# Nanobody substitutions at a loop-and-strand site on a dioxygenase-family protein

The most distinctive residue of the site was a phenylalanine on a target loop, with a tyrosine directly beside it and a histidine close by. The target was the glyoxalase/fosfomycin resistance/dioxygenase domain-containing protein from Lewinellaceae, and the binder was a nanobody of 122 residues. Structures and outcomes alike were computed, not measured: a model generated each interface, and binding was predicted from it.

Target sequence: MTESTINPAMATRWIEIPVSDFDRGKQFYEQVFQTDIEVIELGDLRMGTFKDSSVAICHHPQFYFPAKEGMIVYFKAAEDMEAMQNRVVAAGGEILIPWRVISPEQGSMALFLDSEGNRVGVRS

Starting binder sequence: QVQLVESGGGLVQAGASLRLSCAASGSISWADILYNGWYRQAPGKQRELVAAILNEFDDANYADSVKGRFTISRDRAKNMVYLQMNSLKPEDTAVYYCNFLYLVRNGLRLSWGQGTQVTVSS

Predicted starting complex, target first:
């Protein structure tokens, strides 16, 4: 018998990262995560999807507002976290918790502010 | 993959009404649909937005040229999106396209219909 260890009720379907300046947000995430973002524009809605993922940056003047307080998404850490943290700052973000070991069992983490003011994490 | 088919176009006189329908086929949950839109393209012109609903927020918006005359709506039970077009004018003559923006397992997909012709004679 093969059973999933993921609770299906809590499986992540879709993640939206609000951005107030779409081009700035796109540039930040492309630079920091070294990935390309595909853009979809439909009237006042602009979405940038990360390749092969369930994540997008989203802009709409009435419905997407960055916030420092709220839910935090943790992405996979880069292999060279000193370099990644430098890219965060260079792209207009801010390091809130520098890369650190949590424990041998839990791995390591960092927390930063993206160019839009959202808190975003990375973990190993 | 979602297939979209528009219907309800035709030749009408100025001042008449038409109701366009956009049927979605294939497996789709309305919870996965983020955006439904109607666009039009007249000969020699660029395609333009006519009406759209941003589904998550139930927010409908319209091109200025159709405000008050056109209404976008949905029937989730029938997997249908509609464009009610009242007080039609010759300048509304165009091919009308619907589109759906929806979630798939590895991102977003934007699907377009093949279009339906609306011709408004004076």
């Amino acid at each position: 018998m093969t059973e999933s260890t993921i609770n299906p009720a809590m499986a992540t379907r879709w993640i939206e990262i609000p951005v107030s300046d779409f081009d700035r947000g796109k540039q930040f995430y492309e630079q920091v995560f070294q990935t390309d973002i595909e853009v979809i524009e439909l009237g006042d809605l602009r979405m940038g999807t990360f390749k092969d993922s369930s994540v997008a940056i989203c802009h709409h003047p009435q419905f997407y507002f960055p916030a420092k307080e709220g839910m935090i998404v943790y992405f996979k850490a880069a292999e060279d976290m000193e370099a990644m943290q430098n890219r965060v700052v260079a792209a207009g973000g801010e390091i809130l918790i520098p890369w650190r070991v949590i424990s041998p069992e839990q791995g390591s983490m960092a927390l930063f502010l993206d160019s839009e003011g959202n808190r975003v994490g990375v973990r190993s | 993959q979602v297939q979209l088919v528009e219907s309800g176009g035709g030749l009408v006189q100025a001042g008449a009404s038409l109701r366009l329908s956009c049927a979605a086929s294939g497996s789709i949950s309305w919870a996965d649909i983020l955006y439904n839109g109607w666009y039009r393209q007249a000969p020699g012109k660029q395609r333009e937005l006519v009406a759209a609903i941003l589904n998550e927020f139930d927010d409908a918006n319209y091109a200025d040229s159709v405000k008050g005359r056109f209404t976008i709506s949905r029937d989730r039970a029938k997997n249908m999106v509609y464009l009610q077009m009242n007080s039609l004018k010759p300048e509304d003559t165009a091919v009308y396209y619907c589109n759906f923006l929806y979630l798939v397992r590895n991102g977003l997909r934007l699907s377009w219909g093949q279009g339906t012709q609306v011709t408004v004679s004076s």

Residues were numbered sequentially along each chain, not by an antibody scheme. The phenylalanine was target F63, and in the starting design three binder residues from CDR2 lay against it: L54, F57 and D59. The rest of the site combined a greasy strand surface (I40, L42, L45, M47) with W14 and a polar loop containing D52 and S53. CDR3 covered much of that area through L101, L103 and L108, while Y35 in CDR1 sat on L42. Each mutant below was compared with the working design, meaning the best design up to that point.

## 1. D59H

The first substitution replaced an acidic residue in CDR2 of the binder with histidine. D59 had rested against target F63. For binding to the target, D59H was predicted to be beneficial, and it was carried into the working design. H59 kept the contact with F63 and added a hydrogen bond to target Q62. A likely reason is that an aromatic, polar side chain suited this mixed surface better than a charged carboxylate.

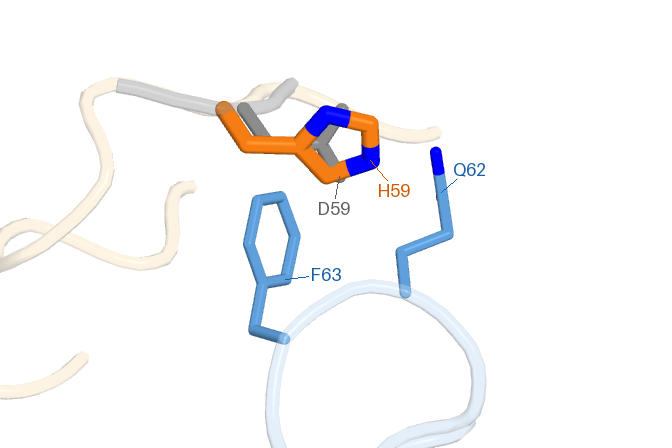
Close-up of D59H, with the old side chain in gray, the new one in orange and target residues Q62 and F63 in blue. Only one of the repeated predictions is pictured each time, with dashes for its possible hydrogen bonds; the description keeps to bonds found in a majority of the models.

## 2. E56R

This CDR2 substitution exchanged a negative side chain for a positive one. E56 had hydrogen-bonded to target Y64, but it also sat close to target E16, which carries the same charge. The complex between the target and the E56R mutant was predicted to be tighter than that of the working design, so the arginine was kept. R56 formed a salt bridge with E16 and retained the hydrogen bond to Y64. The gain probably reflected the replacement of a repulsion between like charges with an attraction.

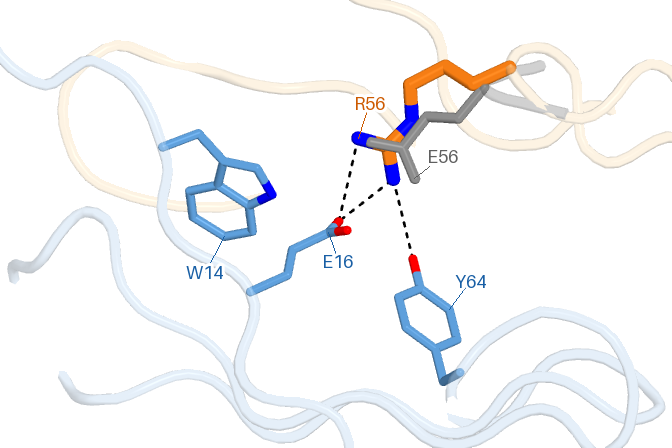
Close-up of E56R, with the old side chain in gray, the new one in orange and target residues W14, E16 and Y64 in blue.

## 3. Y35L

In CDR1, Y35 was replaced by leucine. The tyrosine had lain against target L42. The CDR1 substitution Y35L in the binder was predicted to weaken binding to the target by a large margin, and the working design stayed as it was. L35 still touched L42 and also reached L45, while binder Y39 gained a contact with L42. The contact list therefore does not explain the loss; the missing aromatic ring is a plausible cause.

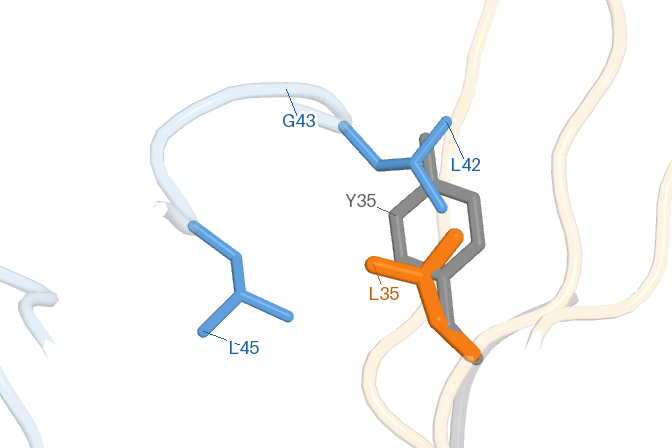
Close-up of Y35L, with the old side chain in gray, the new one in orange and target residues L42, G43 and L45 in blue.

## 4. Y35V

The same tyrosine, still seated on target L42, was next replaced by valine. For binding to the target, Y35V was predicted to be harmful, and Y35 was retained. V35 kept the contact with L42, and two neighbors gained contacts: Y39 with L42, and N61 with target G43. These additions evidently did not compensate. As with leucine, the loss of the aromatic ring may have been responsible.

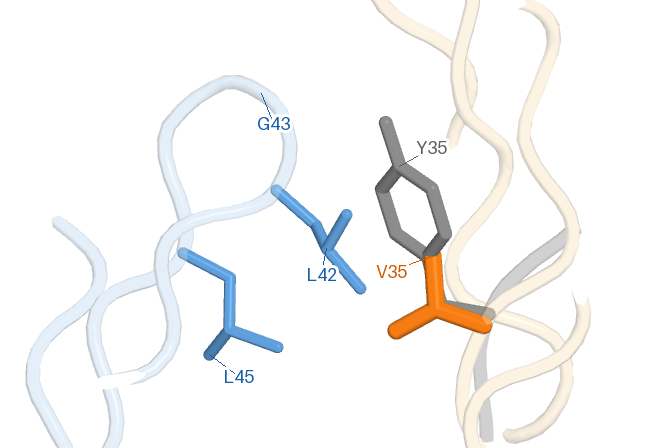
Close-up of Y35V, with the old side chain in gray, the new one in orange and target residues L42, G43 and L45 in blue.

## 5. Y35W/A60I/N106S

Three substitutions were made together: Y35W in CDR1, A60I in CDR2 and N106S in CDR3. Y35 had touched target L42, A60 had no steady target contact, and N106 had rested on target D52. The complex between the target and the triple mutant was predicted to be tighter than that of the working design, and all three changes were carried forward. W35 covered both L42 and L45, I60 remained without a steady contact, and S106 made only light contact with D52 and S53. Elsewhere, L54 lost its contact with L45, and H59 lost its hydrogen bond to Q62. The broader tryptophan may have helped, but the three effects were not separated here.

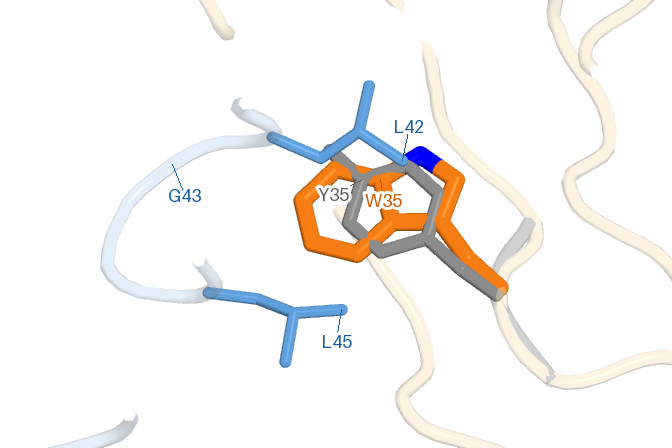
Close-up of Y35W, with the old side chain in gray, the new one in orange and target residues L42, G43 and L45 in blue.

## 6. L101V

L101, in CDR3, was shortened to valine. The leucine had been buried against target I40 and L42. The CDR3 substitution L101V in the binder was predicted to weaken binding to the target, and L101 was kept. V101 still met L42 but no longer I40. Contacts shifted nearby: W35 moved from L45 to G43, L54 regained L45, L110 lost L42, and the backbone of R105 hydrogen-bonded to S54. The likeliest reason is that the smaller side chain filled less of the greasy surface.

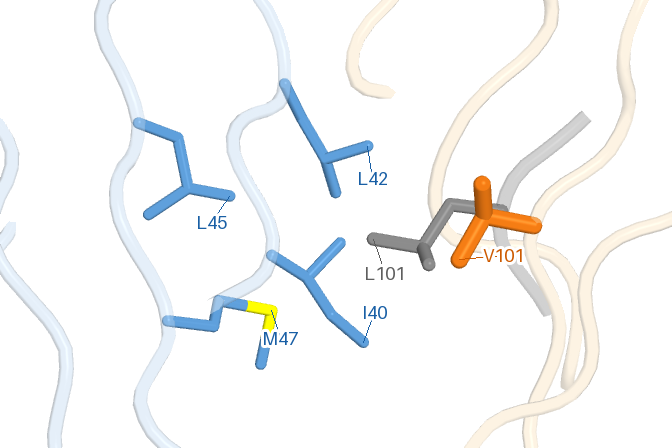
Close-up of L101V, with the old side chain in gray, the new one in orange and target residues I40, L42, L45 and M47 in blue.

## 7. L54Y

L54, in CDR2, was replaced by tyrosine. The leucine had nestled against target H60 and F63. For binding to the target, L54Y was predicted to be harmful, and the working design was unchanged. The side chain of Y54 hydrogen-bonded to the backbone of target D44 and touched L45 and H60, but the contact with F63 disappeared, as did that between W35 and L45. The larger, partly polar ring was perhaps a poor replacement for a compact greasy side chain.

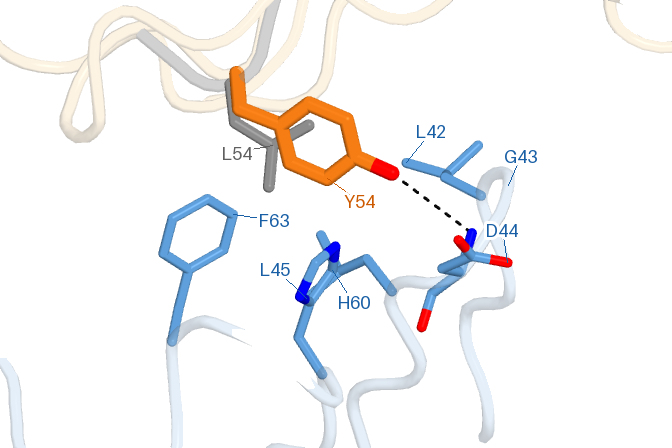
Close-up of L54Y, with the old side chain in gray, the new one in orange and target residues L42, G43, D44, L45, H60 and F63 in blue.

## 8. L101K

At position 101 in CDR3, leucine was replaced by lysine. L101 had sat on target I40 and L42. The complex between the target and the L101K mutant was predicted to be far weaker than that of the working design, which was retained. The model did not place K101 reliably, so no new contacts can be described. A charged side chain would be expected to fare badly against isoleucine and leucine.

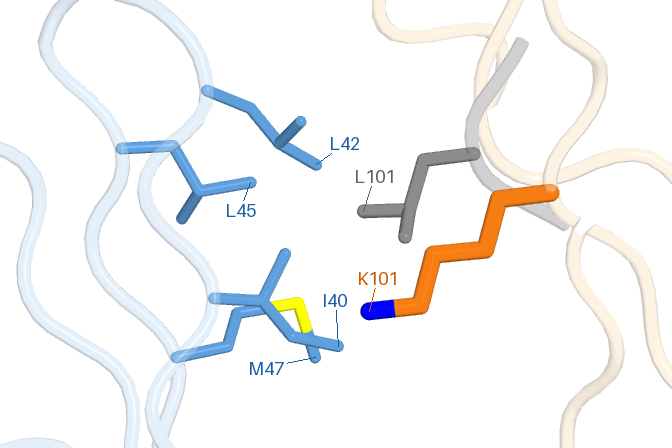
Close-up of L101K, with the old side chain in gray, the new one in orange and target residues I40, L42, L45 and M47 in blue.

## 9. L54I

L54 was exchanged for isoleucine, a side chain of the same size but different branching. The leucine had contacted target H60 and F63. The CDR2 substitution L54I in the binder was predicted to weaken binding to the target, and the leucine stayed. I54 made only glancing contact with L45 and H60, and R56 lost its hydrogen bond to Y64. Since size and greasiness were matched, the difference in side-chain shape is the probable reason.

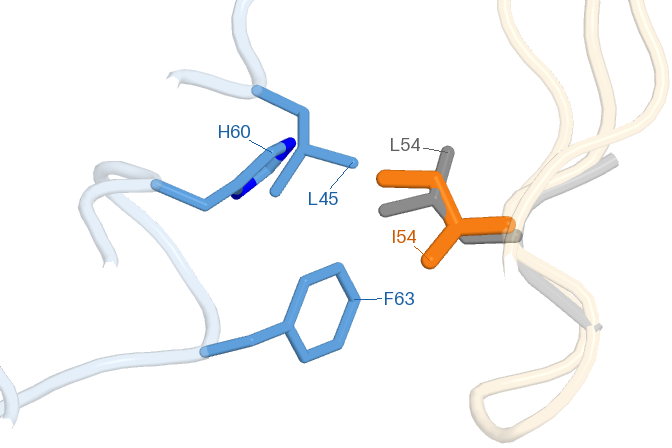
Close-up of L54I, with the old side chain in gray, the new one in orange and target residues L45, H60 and F63 in blue.

## 10. L54K

Lysine was then placed at position 54, where the leucine had met target H60 and F63. For binding to the target, L54K was predicted to be severely harmful, and it was not carried forward. The position of K54 was too uncertain in the model to assign contacts. The cause may have been the introduction of a charge where a greasy side chain had been.

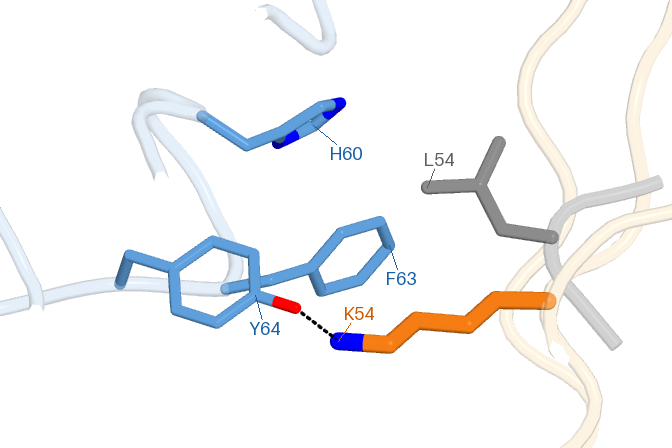
Close-up of L54K, with the old side chain in gray, the new one in orange and target residues H60, F63 and Y64 in blue.

## 11. H59V

H59, introduced earlier in CDR2, was replaced by valine. The histidine had lain against target F63. The complex between the target and the H59V mutant was predicted to be far weaker than that of the working design, so H59 was kept. V59 still touched F63, and the contacts alone do not account for so large a loss. Valine lacks both the aromatic ring and the polarity of histidine, which may have mattered here.

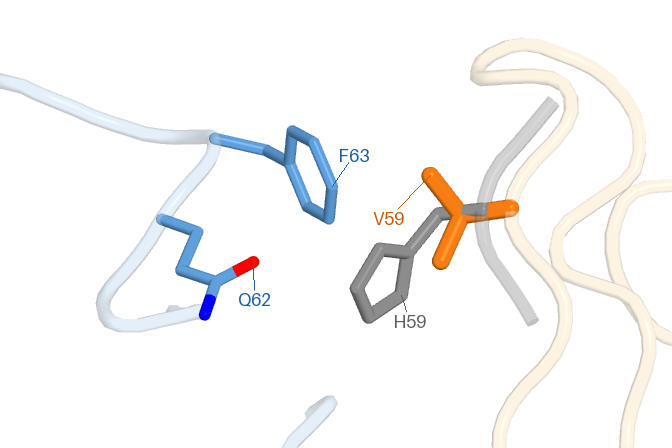
Close-up of H59V, with the old side chain in gray, the new one in orange and target residues Q62 and F63 in blue.

## 12. W35L

W35, in CDR1, was replaced by leucine, with I60 and S106 left in place. The tryptophan had covered target L42 and L45. The CDR1 substitution W35L in the binder was predicted to weaken binding to the target by a large margin, and W35 was retained. L35 touched only L42, although H59 regained its hydrogen bond to Q62. The loss of a large aromatic surface is the likely explanation.

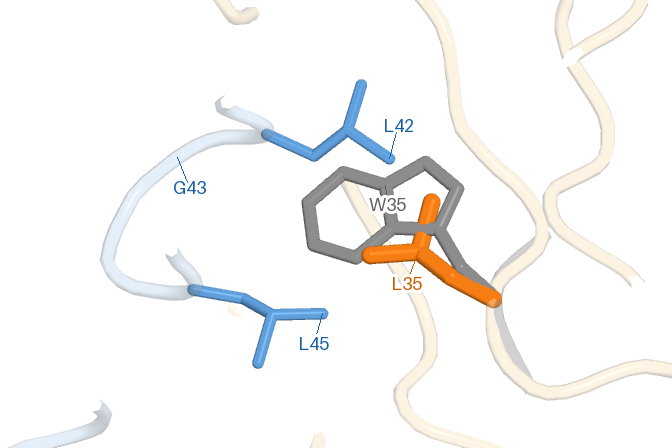
Close-up of W35L, with the old side chain in gray, the new one in orange and target residues L42, G43 and L45 in blue.

## 13. R56Q

R56, in CDR2, was changed to glutamine, which is polar but uncharged. The arginine had formed a salt bridge with target E16 and a hydrogen bond to Y64. For binding to the target, R56Q was predicted to be harmful, and the arginine was kept. Q56 hydrogen-bonded to both E16 and Y64, and L54 gained a contact with L45. With those partners preserved, the missing positive charge opposite E16 is the probable reason.

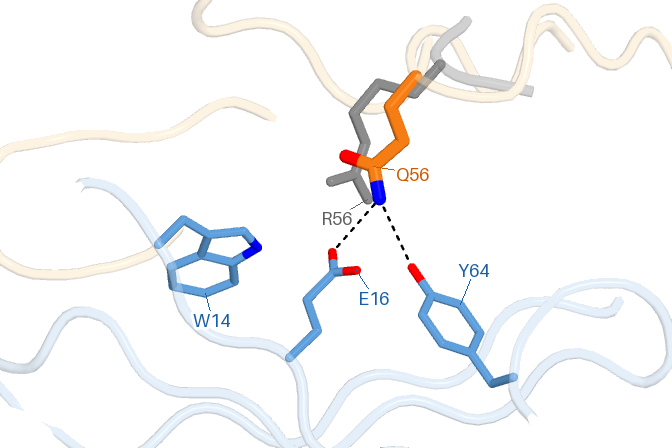
Close-up of R56Q, with the old side chain in gray, the new one in orange and target residues W14, E16 and Y64 in blue.

## 14. R105G

R105, in CDR3, was reduced to glycine. The arginine had made only marginal contact with target S54. The complex between the target and the R105G mutant was predicted to be about as tight as that of the working design, which was left unchanged. G105 came only lightly near target R13, and W35 lost its contact with L45. The side chain of R105 had engaged little of the target, so its removal probably cost little.

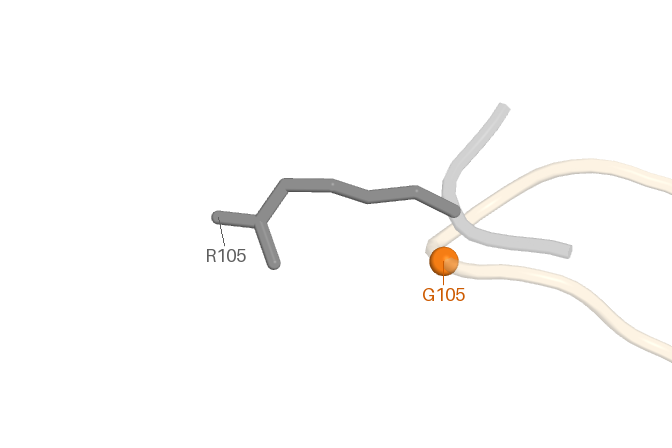
Close-up of R105G, with the old side chain in gray and no target residue close enough to be drawn.

## 15. L54T

L54 was replaced by threonine, which is smaller and more polar. The leucine had rested on target H60 and F63. The CDR2 substitution L54T in the binder was predicted to weaken binding to the target by a large margin, and L54 was retained. The model gave no dependable placement for T54, so its contacts remain unknown. The reduced greasy surface is a reasonable explanation.

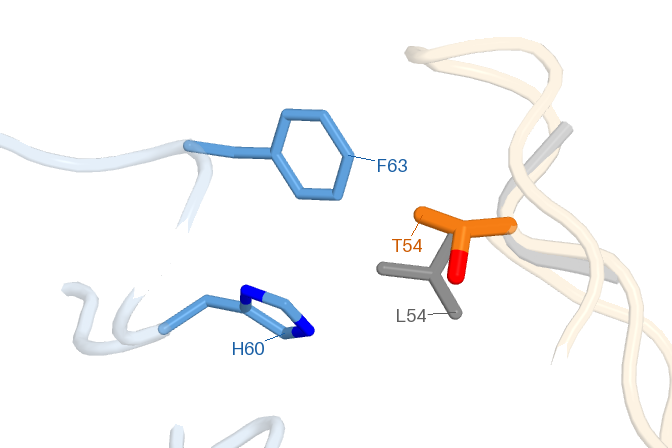
Close-up of L54T, the mutant laid onto the earlier design's pose, with the old side chain in gray, the new one in orange and target residues H60 and F63 in blue.

## 16. R56S

Serine was placed at position 56, where arginine had paired with target E16 and hydrogen-bonded to Y64. For binding to the target, R56S was predicted to be harmful, and R56 remained. S56 made no steady contact with the target. The short, uncharged side chain presumably could not replace the arginine's pairing with E16.

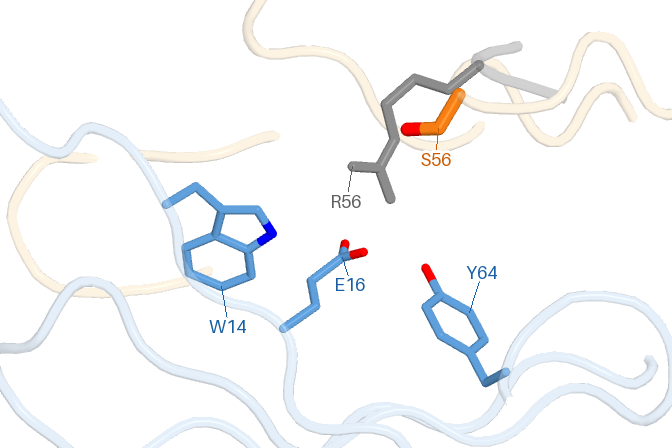
Close-up of R56S, with the old side chain in gray, the new one in orange and target residues W14, E16 and Y64 in blue.

## 17. G107R

G107, in CDR3, was replaced by arginine. The glycine had made slight contact with target W14 and S53. The complex between the target and the G107R mutant was predicted to be tighter than that of the working design, and the arginine was carried forward. The side chain of R107 hydrogen-bonded to the backbone of D52 and S53 and lay against both residues. Neighboring S106 also gained a contact with R13 and a side-chain hydrogen bond to its backbone. A long, polar side chain probably helped by engaging a loop that glycine could only graze.

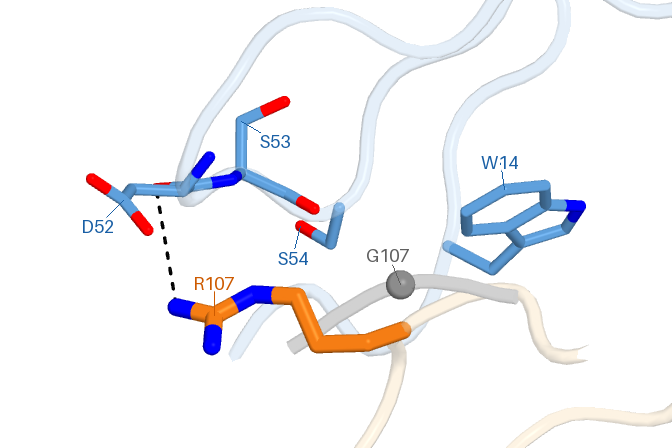
Close-up of G107R, with the old side chain in gray, the new one in orange and target residues W14, D52, S53 and S54 in blue.

## 18. H59G

H59, in CDR2, was replaced by glycine. The histidine had lain against target F63. The CDR2 substitution H59G in the binder was predicted to weaken binding to the target, and H59 was kept. G59 only grazed F63. The likely reason is the loss of the side chain that had covered the phenylalanine.

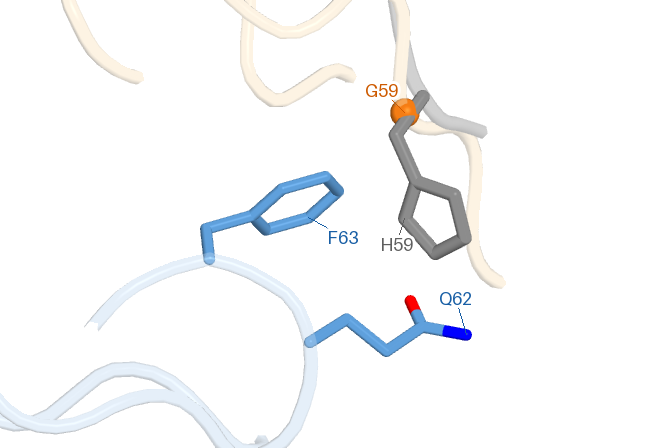
Close-up of H59G, with the old side chain in gray, the new one in orange and target residues Q62 and F63 in blue.

## The final design

The best design overall was the G107R mutant, which carried Y35W, E56R, D59H, A60I, N106S and G107R relative to the start. It was predicted to bind far better than the starting design, although its modelled interface was only moderately confident.

Final binder sequence: QVQLVESGGGLVQAGASLRLSCAASGSISWADILWNGWYRQAPGKQRELVAAILNRFDHINYADSVKGRFTISRDRAKNMVYLQMNSLKPEDTAVYYCNFLYLVRSRLRLSWGQGTQVTVSS

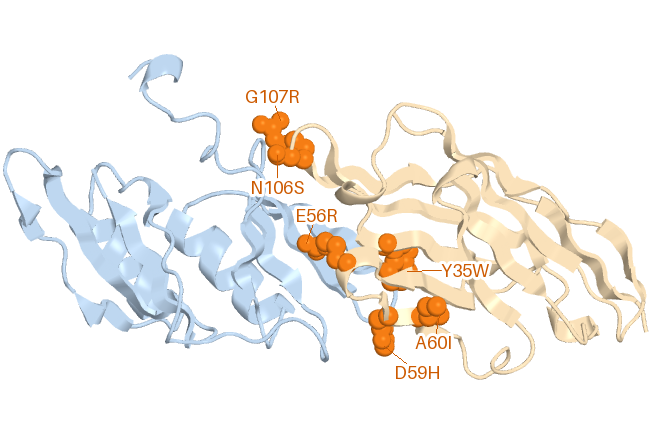
The whole final complex, with the target in pale blue, the binder in pale orange and the side chains that differ from the start as orange spheres.

## What this target wants from a binder

The predictions favored a greasy, partly aromatic center flanked by well-placed positive charges. Against target L42 and L45, position 35 called for a large aromatic side chain: leucine was much worse than either tyrosine or tryptophan, and valine was worse than tyrosine. Whether tryptophan itself improves on tyrosine remains open, because it arrived together with A60I and N106S, whose separate effects are also unknown.

Leucine was favored at positions 101 and 54. At 101, facing I40 and L42, shortening to valine was unfavorable and lysine much more so. At 54, near L45, H60 and F63, even isoleucine was worse, as was tyrosine, while lysine and threonine were much worse. Charge should be avoided at both positions.

Position 56 favored a positive side chain opposite E16. Arginine was preferred to glutamate, glutamine and serine, so hydrogen bonding alone did not appear sufficient. Beside F63, position 59 favored histidine over aspartate, valine and glycine; contact with the phenylalanine was not enough in itself.

Position 107 favored arginine over glycine beside D52 and S53, though this rests on a single comparison. Position 105 tolerated glycine, which makes it a weak candidate for gains through bulk or charge already present there. F57, L103, L108 and L110 also carried modelled contacts, with F63 and Y64, W14, the I40–M47–T49 surface and L42, but they were never varied, so their preferences remain untested.